# Reading the interface between a minibinder and a DUF302 protein

The target is a DUF302 domain-containing protein, possibly just one domain of it.

Target sequence: MTPSIDETLRAGLDRRQLGVAAAAVLIVASHPAAAQEVGLVTHPSAHPVRVTLDRFAAAVREANWVVFTEIDHAAAAEAVGMTLRPRIVVFFGNPRAGTGAMASNPTLALDLPMRVLVWQDDAGQTQVTRSTGEDIATRVFARHGIAMPPEARQATDAFLDTLVRKAAG

Starting minibinder, 83 residues: MTNEEFIEEVVEAGKGNDPMYMQLVLHGYAKQNPDADLEELEEFFEEVKERLEEAGVPEEMMKVLDAAAELYKEQTVERAARQ

The two are predicted to dock like this:
């Protein structure tokens, strides 16, 4: 004798548990861990989110670059009655490099200025996430017809790493 | 931009330890000078290299310059072979 469809539906908690387990299996099978880190590097900070942001801004200015703005997603969530742990995107760059580049290649304005994410994980640990030099070569330079040799990718990666490590302490 | 203006901007990028800026300026030079031959490219890059060495810029920046020079010389050779 087969159980009725209504008895199966009344065990809705079991269906949600099965759905979560099935999604977890599919995620493991179809979402390799490497895909989450392609083009990104995350570094833990020894400082709270606001201190990390202030240190990052100082490092940017020491390099003679500019901080343009911050986008505070947690503040935006609060404005619509939702809660989100800190997720703050810092937009920064070098206007001298950016202006000439965008004059020559107007579509670069879609991908500049650069950005870094300062965020808080579920354990309360502050994290800083940046693009790799390879991501910049493929996402910022190559799609606008600008070749970026490996040496330039490596040097750009090292420069960004320096800014992030100064922020993270 | 004139060649001297490009040289000045590449040197500024090197003094600022700014590899992305350096690569963008060098791309601009190459785009503005699509018909430059190997001699013209070598003269430009030799002048930039001398200025960067005098400024004492980090070796990493010299590597960025040298890689760009090789890229554009290779592109010039390839273009000439197609003609």
């Amino acid at each position: 004798m087969t159980p009725s469809i209504d008895e199966t539906l009344r065990a809705g908690l079991d269906r949600r548990q099965l759905g979560v387990a099935a999604a977890a299996v599919l995620i493991v099978a179809s979402h390799p861990a490497a895909a989450q880190e392609v083009g990104l590097v995350t570094h833990p900070s020894a400082h709270p989110v606001r201190v990390t942001l202030d240190r990052f801004a100082a490092a940017v200015r020491e390099a003679n670059w500019v901080v343009f703005t911050e986008i505070d997603h947690a503040a935006a969530a609060e404005a619509v009655g939702m809660t989100l742990r800190p997720r703050i995107v810092v937009f920064f760059g070098n206007p001298r490099a950016g202006t000439g580049a965008m004059a020559s290649n107007p579509t670069l304005a879609l991908d500049l200025p650069m950005r870094v994410l300062v965020w808080q994980d579920d354990a309360g640990q502050t994290q800083v996430t940046r693009s790799t030099g390879e991501d910049i070569a493929t996402r910022v330079f190559a799609r606008h017809g600008i070749a970026m040799p490996p040496e330039a990718r490596q040097a750009t990666d090292a420069f960004l790493d320096t800014l992030v490590r100064k922020a993270a302490g | 931009m004139t060649n001297e203006e490009f040289i000045e901007e590449v040197v500024e990028a090197g003094k600022g330890n700014d590899p992305m800026y350096m690569q963008l300026v060098l791309h601009g030079y190459a785009k503005q000078n699509p018909d430059a031959d190997l001699e013209e490219l070598e003269e430009f890059f030799e002048e930039v290299k001398e200025r960067l060495e005098e400024a004492g810029v980090p070796e990493e920046m010299m590597k960025v310059l040298d890689a760009a020079a090789e890229l554009y010389k290779e592109q010039t050779v390839e273009r000439a072979a197609r003609q």

The target's site combines nonpolar side chains, including Trp65, Met114, Phe141 and Phe159, with polar Asn94 and Asn105. A loop stretch from Gly145 to Pro149 leads toward a helix bearing Ala152 and Ala155. The binder meets this surface mainly through its helices 2 and 4.

All structures and outcomes here are computed, not measured. Each candidate makes one or more swaps in the baseline, the best binder so far.

## The loop before helix 2

Binder Asn17 only grazes target Phe159. Does N17I weaken or strengthen the predicted grip?

Result: Neither, and the baseline stays. Ile17 also just brushes Phe159, so it probably buries little surface. Elsewhere, the backbone of binder Met20 gains a hydrogen bond to target Thr156.

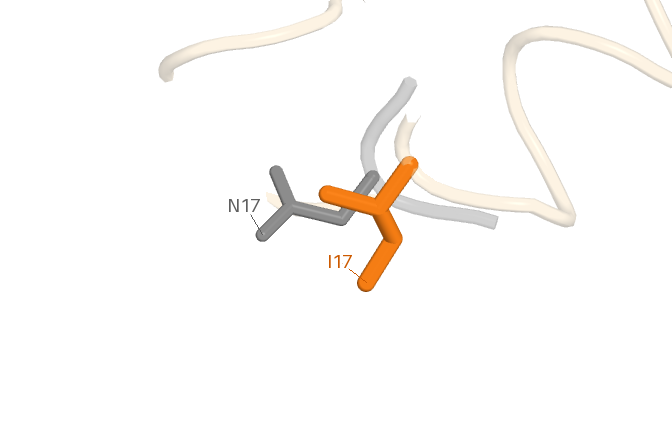
N17I, with the old side chain gray and the new one orange; target residues, blue in close-ups, are too distant to be drawn here. Each close-up shows one of several predicted models, with close polar atoms joined by dashes; the description keeps to bonds found in a majority of the models.

Besides Asn17 near target Phe159, the binder has Lys63 lightly touching target Glu151. How does N17P+K63Y affect modelled recognition?

Result: Recognition suffers in the model. Pro17 settles against Phe159, Tyr63 finds no lasting partner, and binder Gln23 loses target Met148. Proline may constrain the loop unfavorably, though either swap could be responsible.

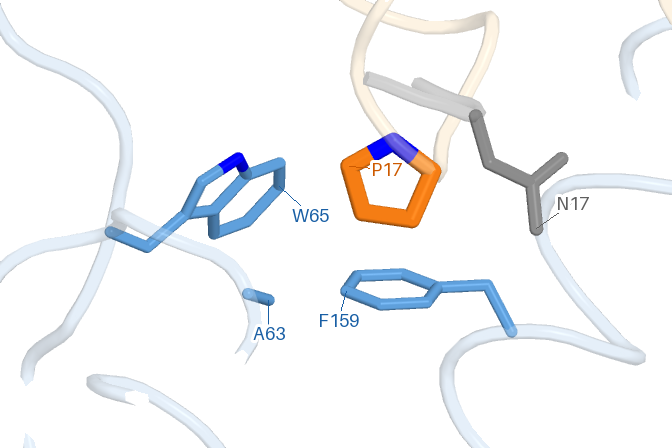
N17P beside target Ala63, Trp65 and Phe159.

## Helix 2 and its neighbors

Binder Gln23 lies against target Phe141, Met148, Pro149 and Ala152 and hydrogen-bonds to the Ala147 backbone. Binder Leu71 also meets Pro149. How does Q23Y+L71F stack up against the baseline on predicted binding?

Result: Behind it. Tyr23 keeps the hydrogen bond but loses Phe141, and Phe71 trades Pro149 for Ala147. Two rigid rings may fit this target loop poorly.

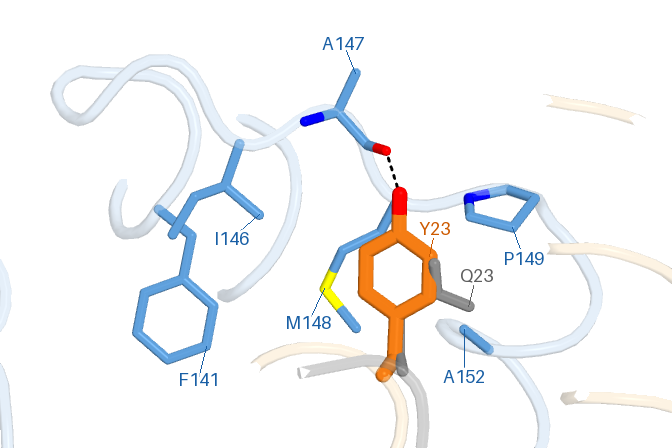
Q23Y among target Phe141, Ala147, Met148, Pro149 and Ala152.

Binder Pro19 rests on target Ala155, Thr156 and Phe159, and binder His27 on target Ile146. Is P19Y+H27W predicted to bind more strongly?

Result: No, weaker binding is predicted. Trp27 adds target Gly145, but Tyr19 retains only Ala155. Proline's compact ring probably suits the target helix better, although neither swap is tested alone.

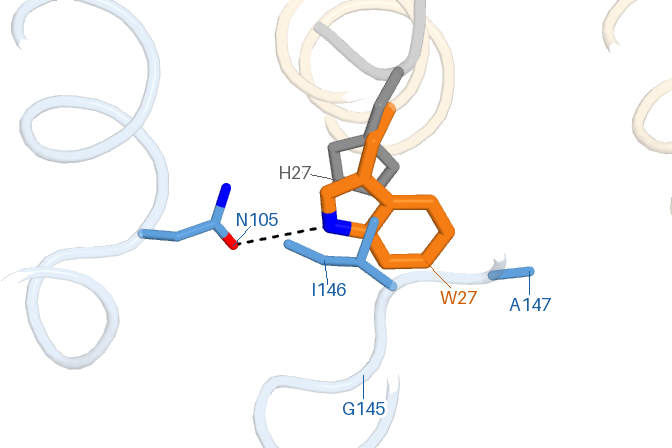
H27W near target Asn105, Gly145, Ile146 and Ala147.

Binder Gln23 sits against the target's Ala147 to Pro149 stretch, while binder Lys63 skims target Glu151. Would ordering Q23R+K63Q be expected to give a better binder?

Result: No, a far worse one is predicted. The candidate cannot be placed reliably on the target, so its contacts offer no explanation. Arginine's charge may be costly in such nonpolar surroundings.

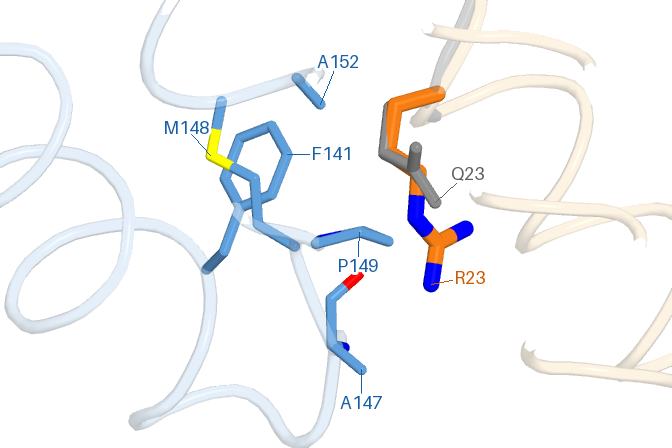
Q23R, laid onto the baseline's pose, with target Phe141, Ala147, Met148, Pro149 and Ala152.

Asp18, in the binder's loop, touches target Trp65, and binder Leu24 meets target Ala101, Phe141 and Ile146. Should we expect D18I+L24M to boost binding?

Result: No, expect a steep decline. Ile18 touches target Trp65 and Asn94. Met24 loses Ile146 but reaches target Leu108 and Leu112, and its backbone hydrogen-bonds to target Asn105. Binder Gln23 loses target Ala152, so the added contacts may reflect a less favorable seating of helix 2.

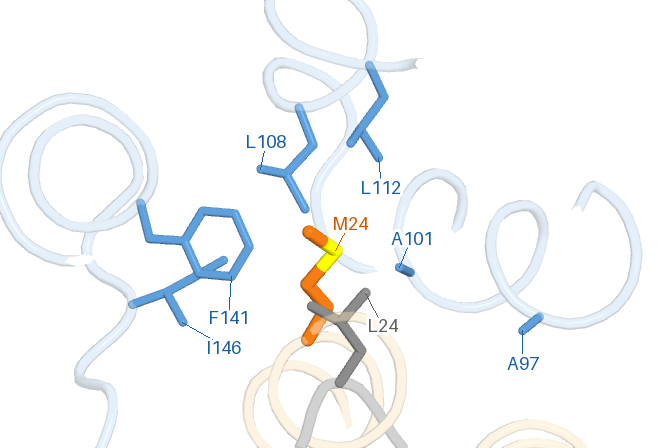
L24M among target Ala101, Leu108, Leu112, Phe141 and Ile146.

Binder Tyr21 leans on target Ala97, and binder Leu71 on target Pro149. Does Y21T+L71M weaken or strengthen the predicted grip?

Result: It strengthens the predicted grip, and both swaps enter the baseline. Thr21 keeps Ala97 and hydrogen-bonds to target Asn94, while Met71 spans target Ala147 and Pro149. Binder His27 gains a hydrogen bond to target Asn105 and binder Glu9 a salt bridge to target Arg96, though binder Lys31 loses its bond to target Ser104. A small hydroxyl-bearing residue and a flexible nonpolar one may both help.

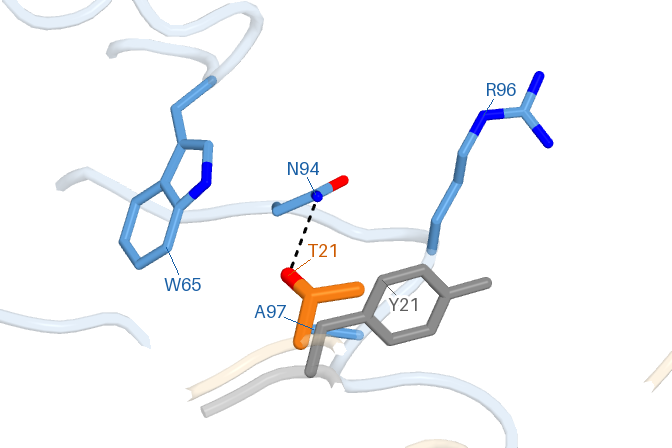
Y21T beside target Trp65, Asn94, Arg96 and Ala97.

Binder Thr21 now engages target Asn94 and Ala97, while binder Gln23 touches target Met148 and Ala152. What does T21I+Q23V do to modelled recognition?

Result: Predicted recognition suffers badly. Ile21 touches target Ala97 and Gly98 but has no hydroxyl for Asn94, and Val23 exchanges Ala152 for target Pro149. The missing hydrogen bond and valine's shorter reach are plausible causes.

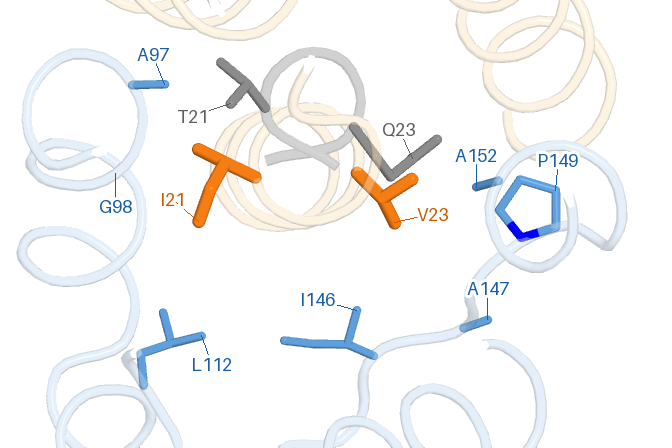
T21I+Q23V with target Ala97, Gly98, Pro149 and Ala152.

Binder Pro19 contacts target Ala155 and Phe159, and binder Met71 covers target Ala147 and Pro149. Where does P19E+M71Q stand against the baseline on computed binding?

Result: Far behind, with no dependable bound arrangement to inspect. Both swaps put polar groups where nonpolar surfaces meet, which may make shedding water too costly.

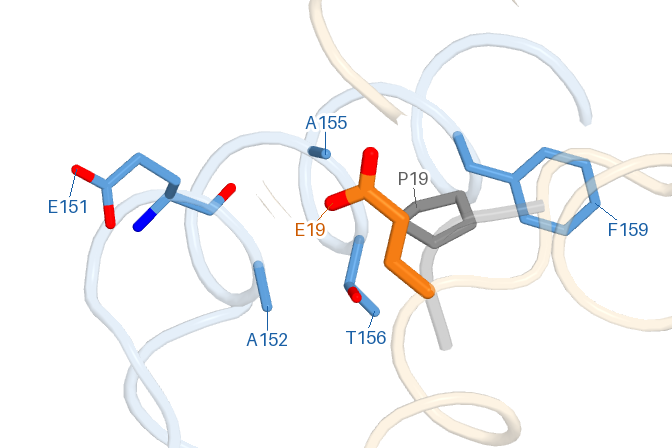
P19E near target Glu151, Ala152, Ala155, Thr156 and Phe159.

## Helix 4 opposite target Pro149

Binder Ala67 presses against target Pro149 and Glu151. Is A67G a stronger predicted binder than the baseline?

Result: Yes, stronger in the model, and the swap is kept. Gly67 hardly reaches either residue, but binder Gln23 regains Pro149 and binder Met20 adds target Ile136. Removing a methyl group may let neighboring side chains settle closer, outweighing glycine's usual cost in a helix.

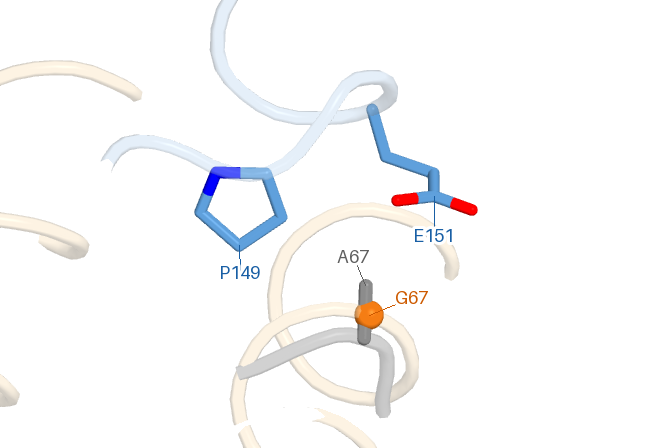
A67G opposite target Pro149 and Glu151.

## Around the start of helix 2

Binder Asp18 now hydrogen-bonds to target Trp65 and Asn94, and binder Thr21 also bonds to Asn94. Would ordering D18Y+T21W give a better binder, by prediction?

Result: No, expect a much worse one. Tyr18 contacts target Trp65 and Phe159 and bonds to the target's Ala63 backbone, while Trp21 lies on target Arg96 and Ala97. Both bonds to Asn94 vanish, suggesting that aromatic bulk cannot replace small polar partners here.

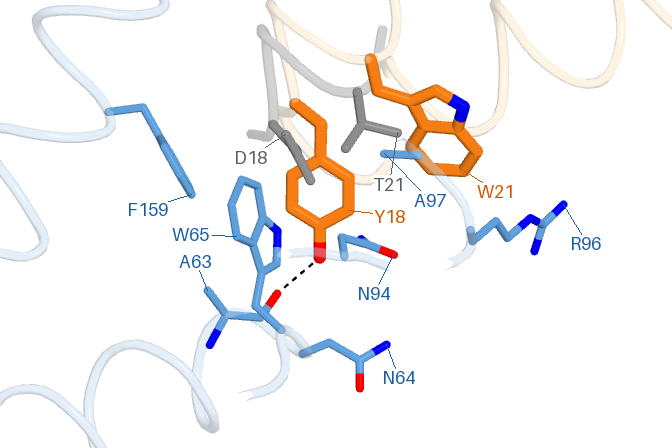
D18Y+T21W with target Ala63, Trp65, Asn94, Arg96, Ala97 and Phe159.

Binder Met20 nestles among target Trp65, Met114, Ile136 and Phe141, and binder Gln23 against target Met148, Pro149 and Ala152. Should we expect M20V+Q23M to boost binding?

Result: Yes, a boost is predicted, and both swaps join the baseline. Val20 exchanges Ile136 for target Thr156, Met23 keeps glutamine's partners, and binder Asp18 loses its bond to target Asn94. Methionine offers similar reach without a polar amide, which may suit this patch, but valine could also account for the gain.

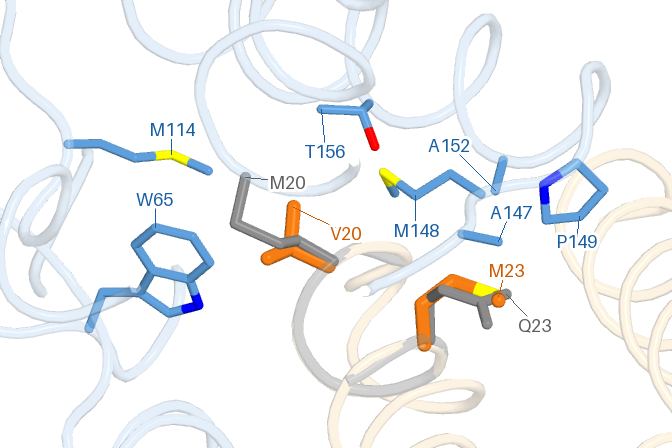
M20V+Q23M among target Trp65, Met114, Met148, Pro149, Ala152 and Thr156.

## Helix 4 along the target helix

Binder Val64 touches target Ala152, while Glu9, in binder helix 1, currently has no stable target partner. Does E9S+V64I loosen or tighten the predicted grip?

Result: The predicted grip loosens greatly. Ser9 is likewise unengaged, and Ile64 spreads across target Glu151, Ala152 and Ala155. Crowding is possible, but the contacts do not clearly explain so large a drop.

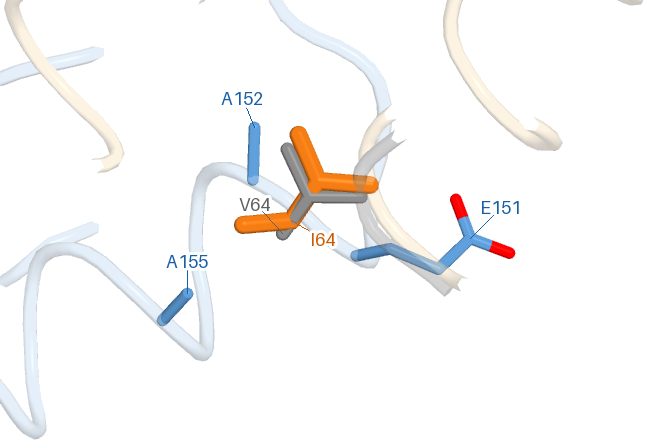
V64I facing target Glu151, Ala152 and Ala155.

Binder Glu60 rests against target Ala155. What effect does E60D have on predicted recognition?

Result: It looks essentially the same, so the baseline stands. The shorter Asp60 makes no persistent contact, suggesting that this touch on Ala155 contributes little.

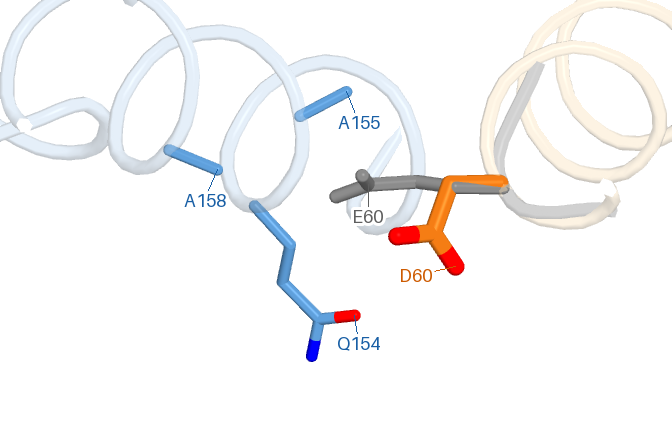
E60D near target Gln154, Ala155 and Ala158.

With binder Glu60 still on target Ala155, how does E60S compare with the baseline on computed binding?

Result: Roughly level, and Glu60 stays. Ser60 also lacks a steady partner, so neither length nor negative charge appears important here.

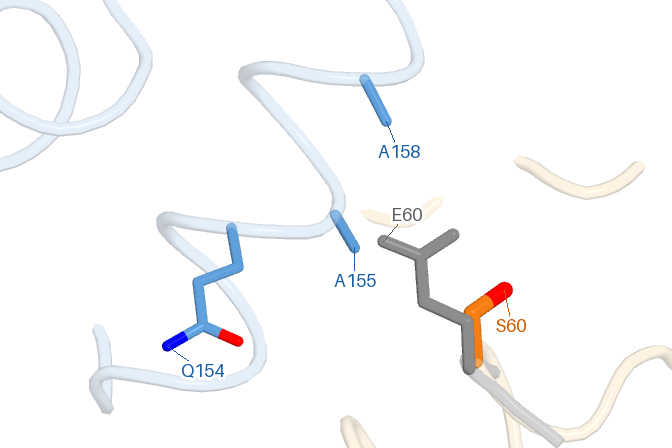
E60S near target Gln154, Ala155 and Ala158.

## The whole interface

The best design carries M20V+Y21T+Q23M+A67G+L71M. Its interface is confidently modelled, and its predicted binding is far better than the starting design's.

Final sequence: MTNEEFIEEVVEAGKGNDPVTMMLVLHGYAKQNPDADLEELEEFFEEVKERLEEAGVPEEMMKVLDGAAEMYKEQTVERAARQ

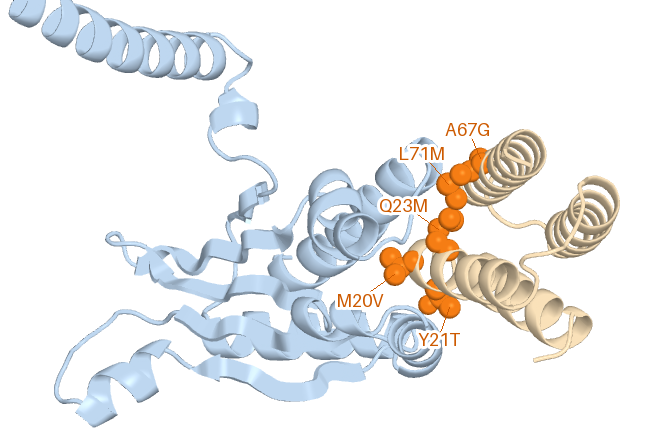
The final complex, with the target pale blue, the binder pale orange and side chains that differ from the start as orange spheres.

The predictions favor a nonpolar face on binder helix 2. Compact Pro19 meets target Ala155 and Phe159, and Val20 sits among target Trp65, Met114, Phe141 and Thr156. Flexible Met23 covers target Met148, Pro149 and Ala152, while Leu24 meets target Ala97, Phe141 and Ile146. Around that face they favor polar partners: binder Asp18, Thr21 and His27 hydrogen-bond to target Trp65, Asn94 and Asn105, respectively.

On binder helix 4, they favor glycine at 67, modestly sized Val64 and pliable Met71, while position 60 tolerates both replacements tried. Only A67G earns credit alone, since the other gains come in pairs.

With the same caution about paired swaps, the predictions discourage aromatic or charged residues at binder positions 19 and 23, and bulky hydrophobic ones at 18 and 21. On this target, matching size and polarity appears to matter more than adding contacts.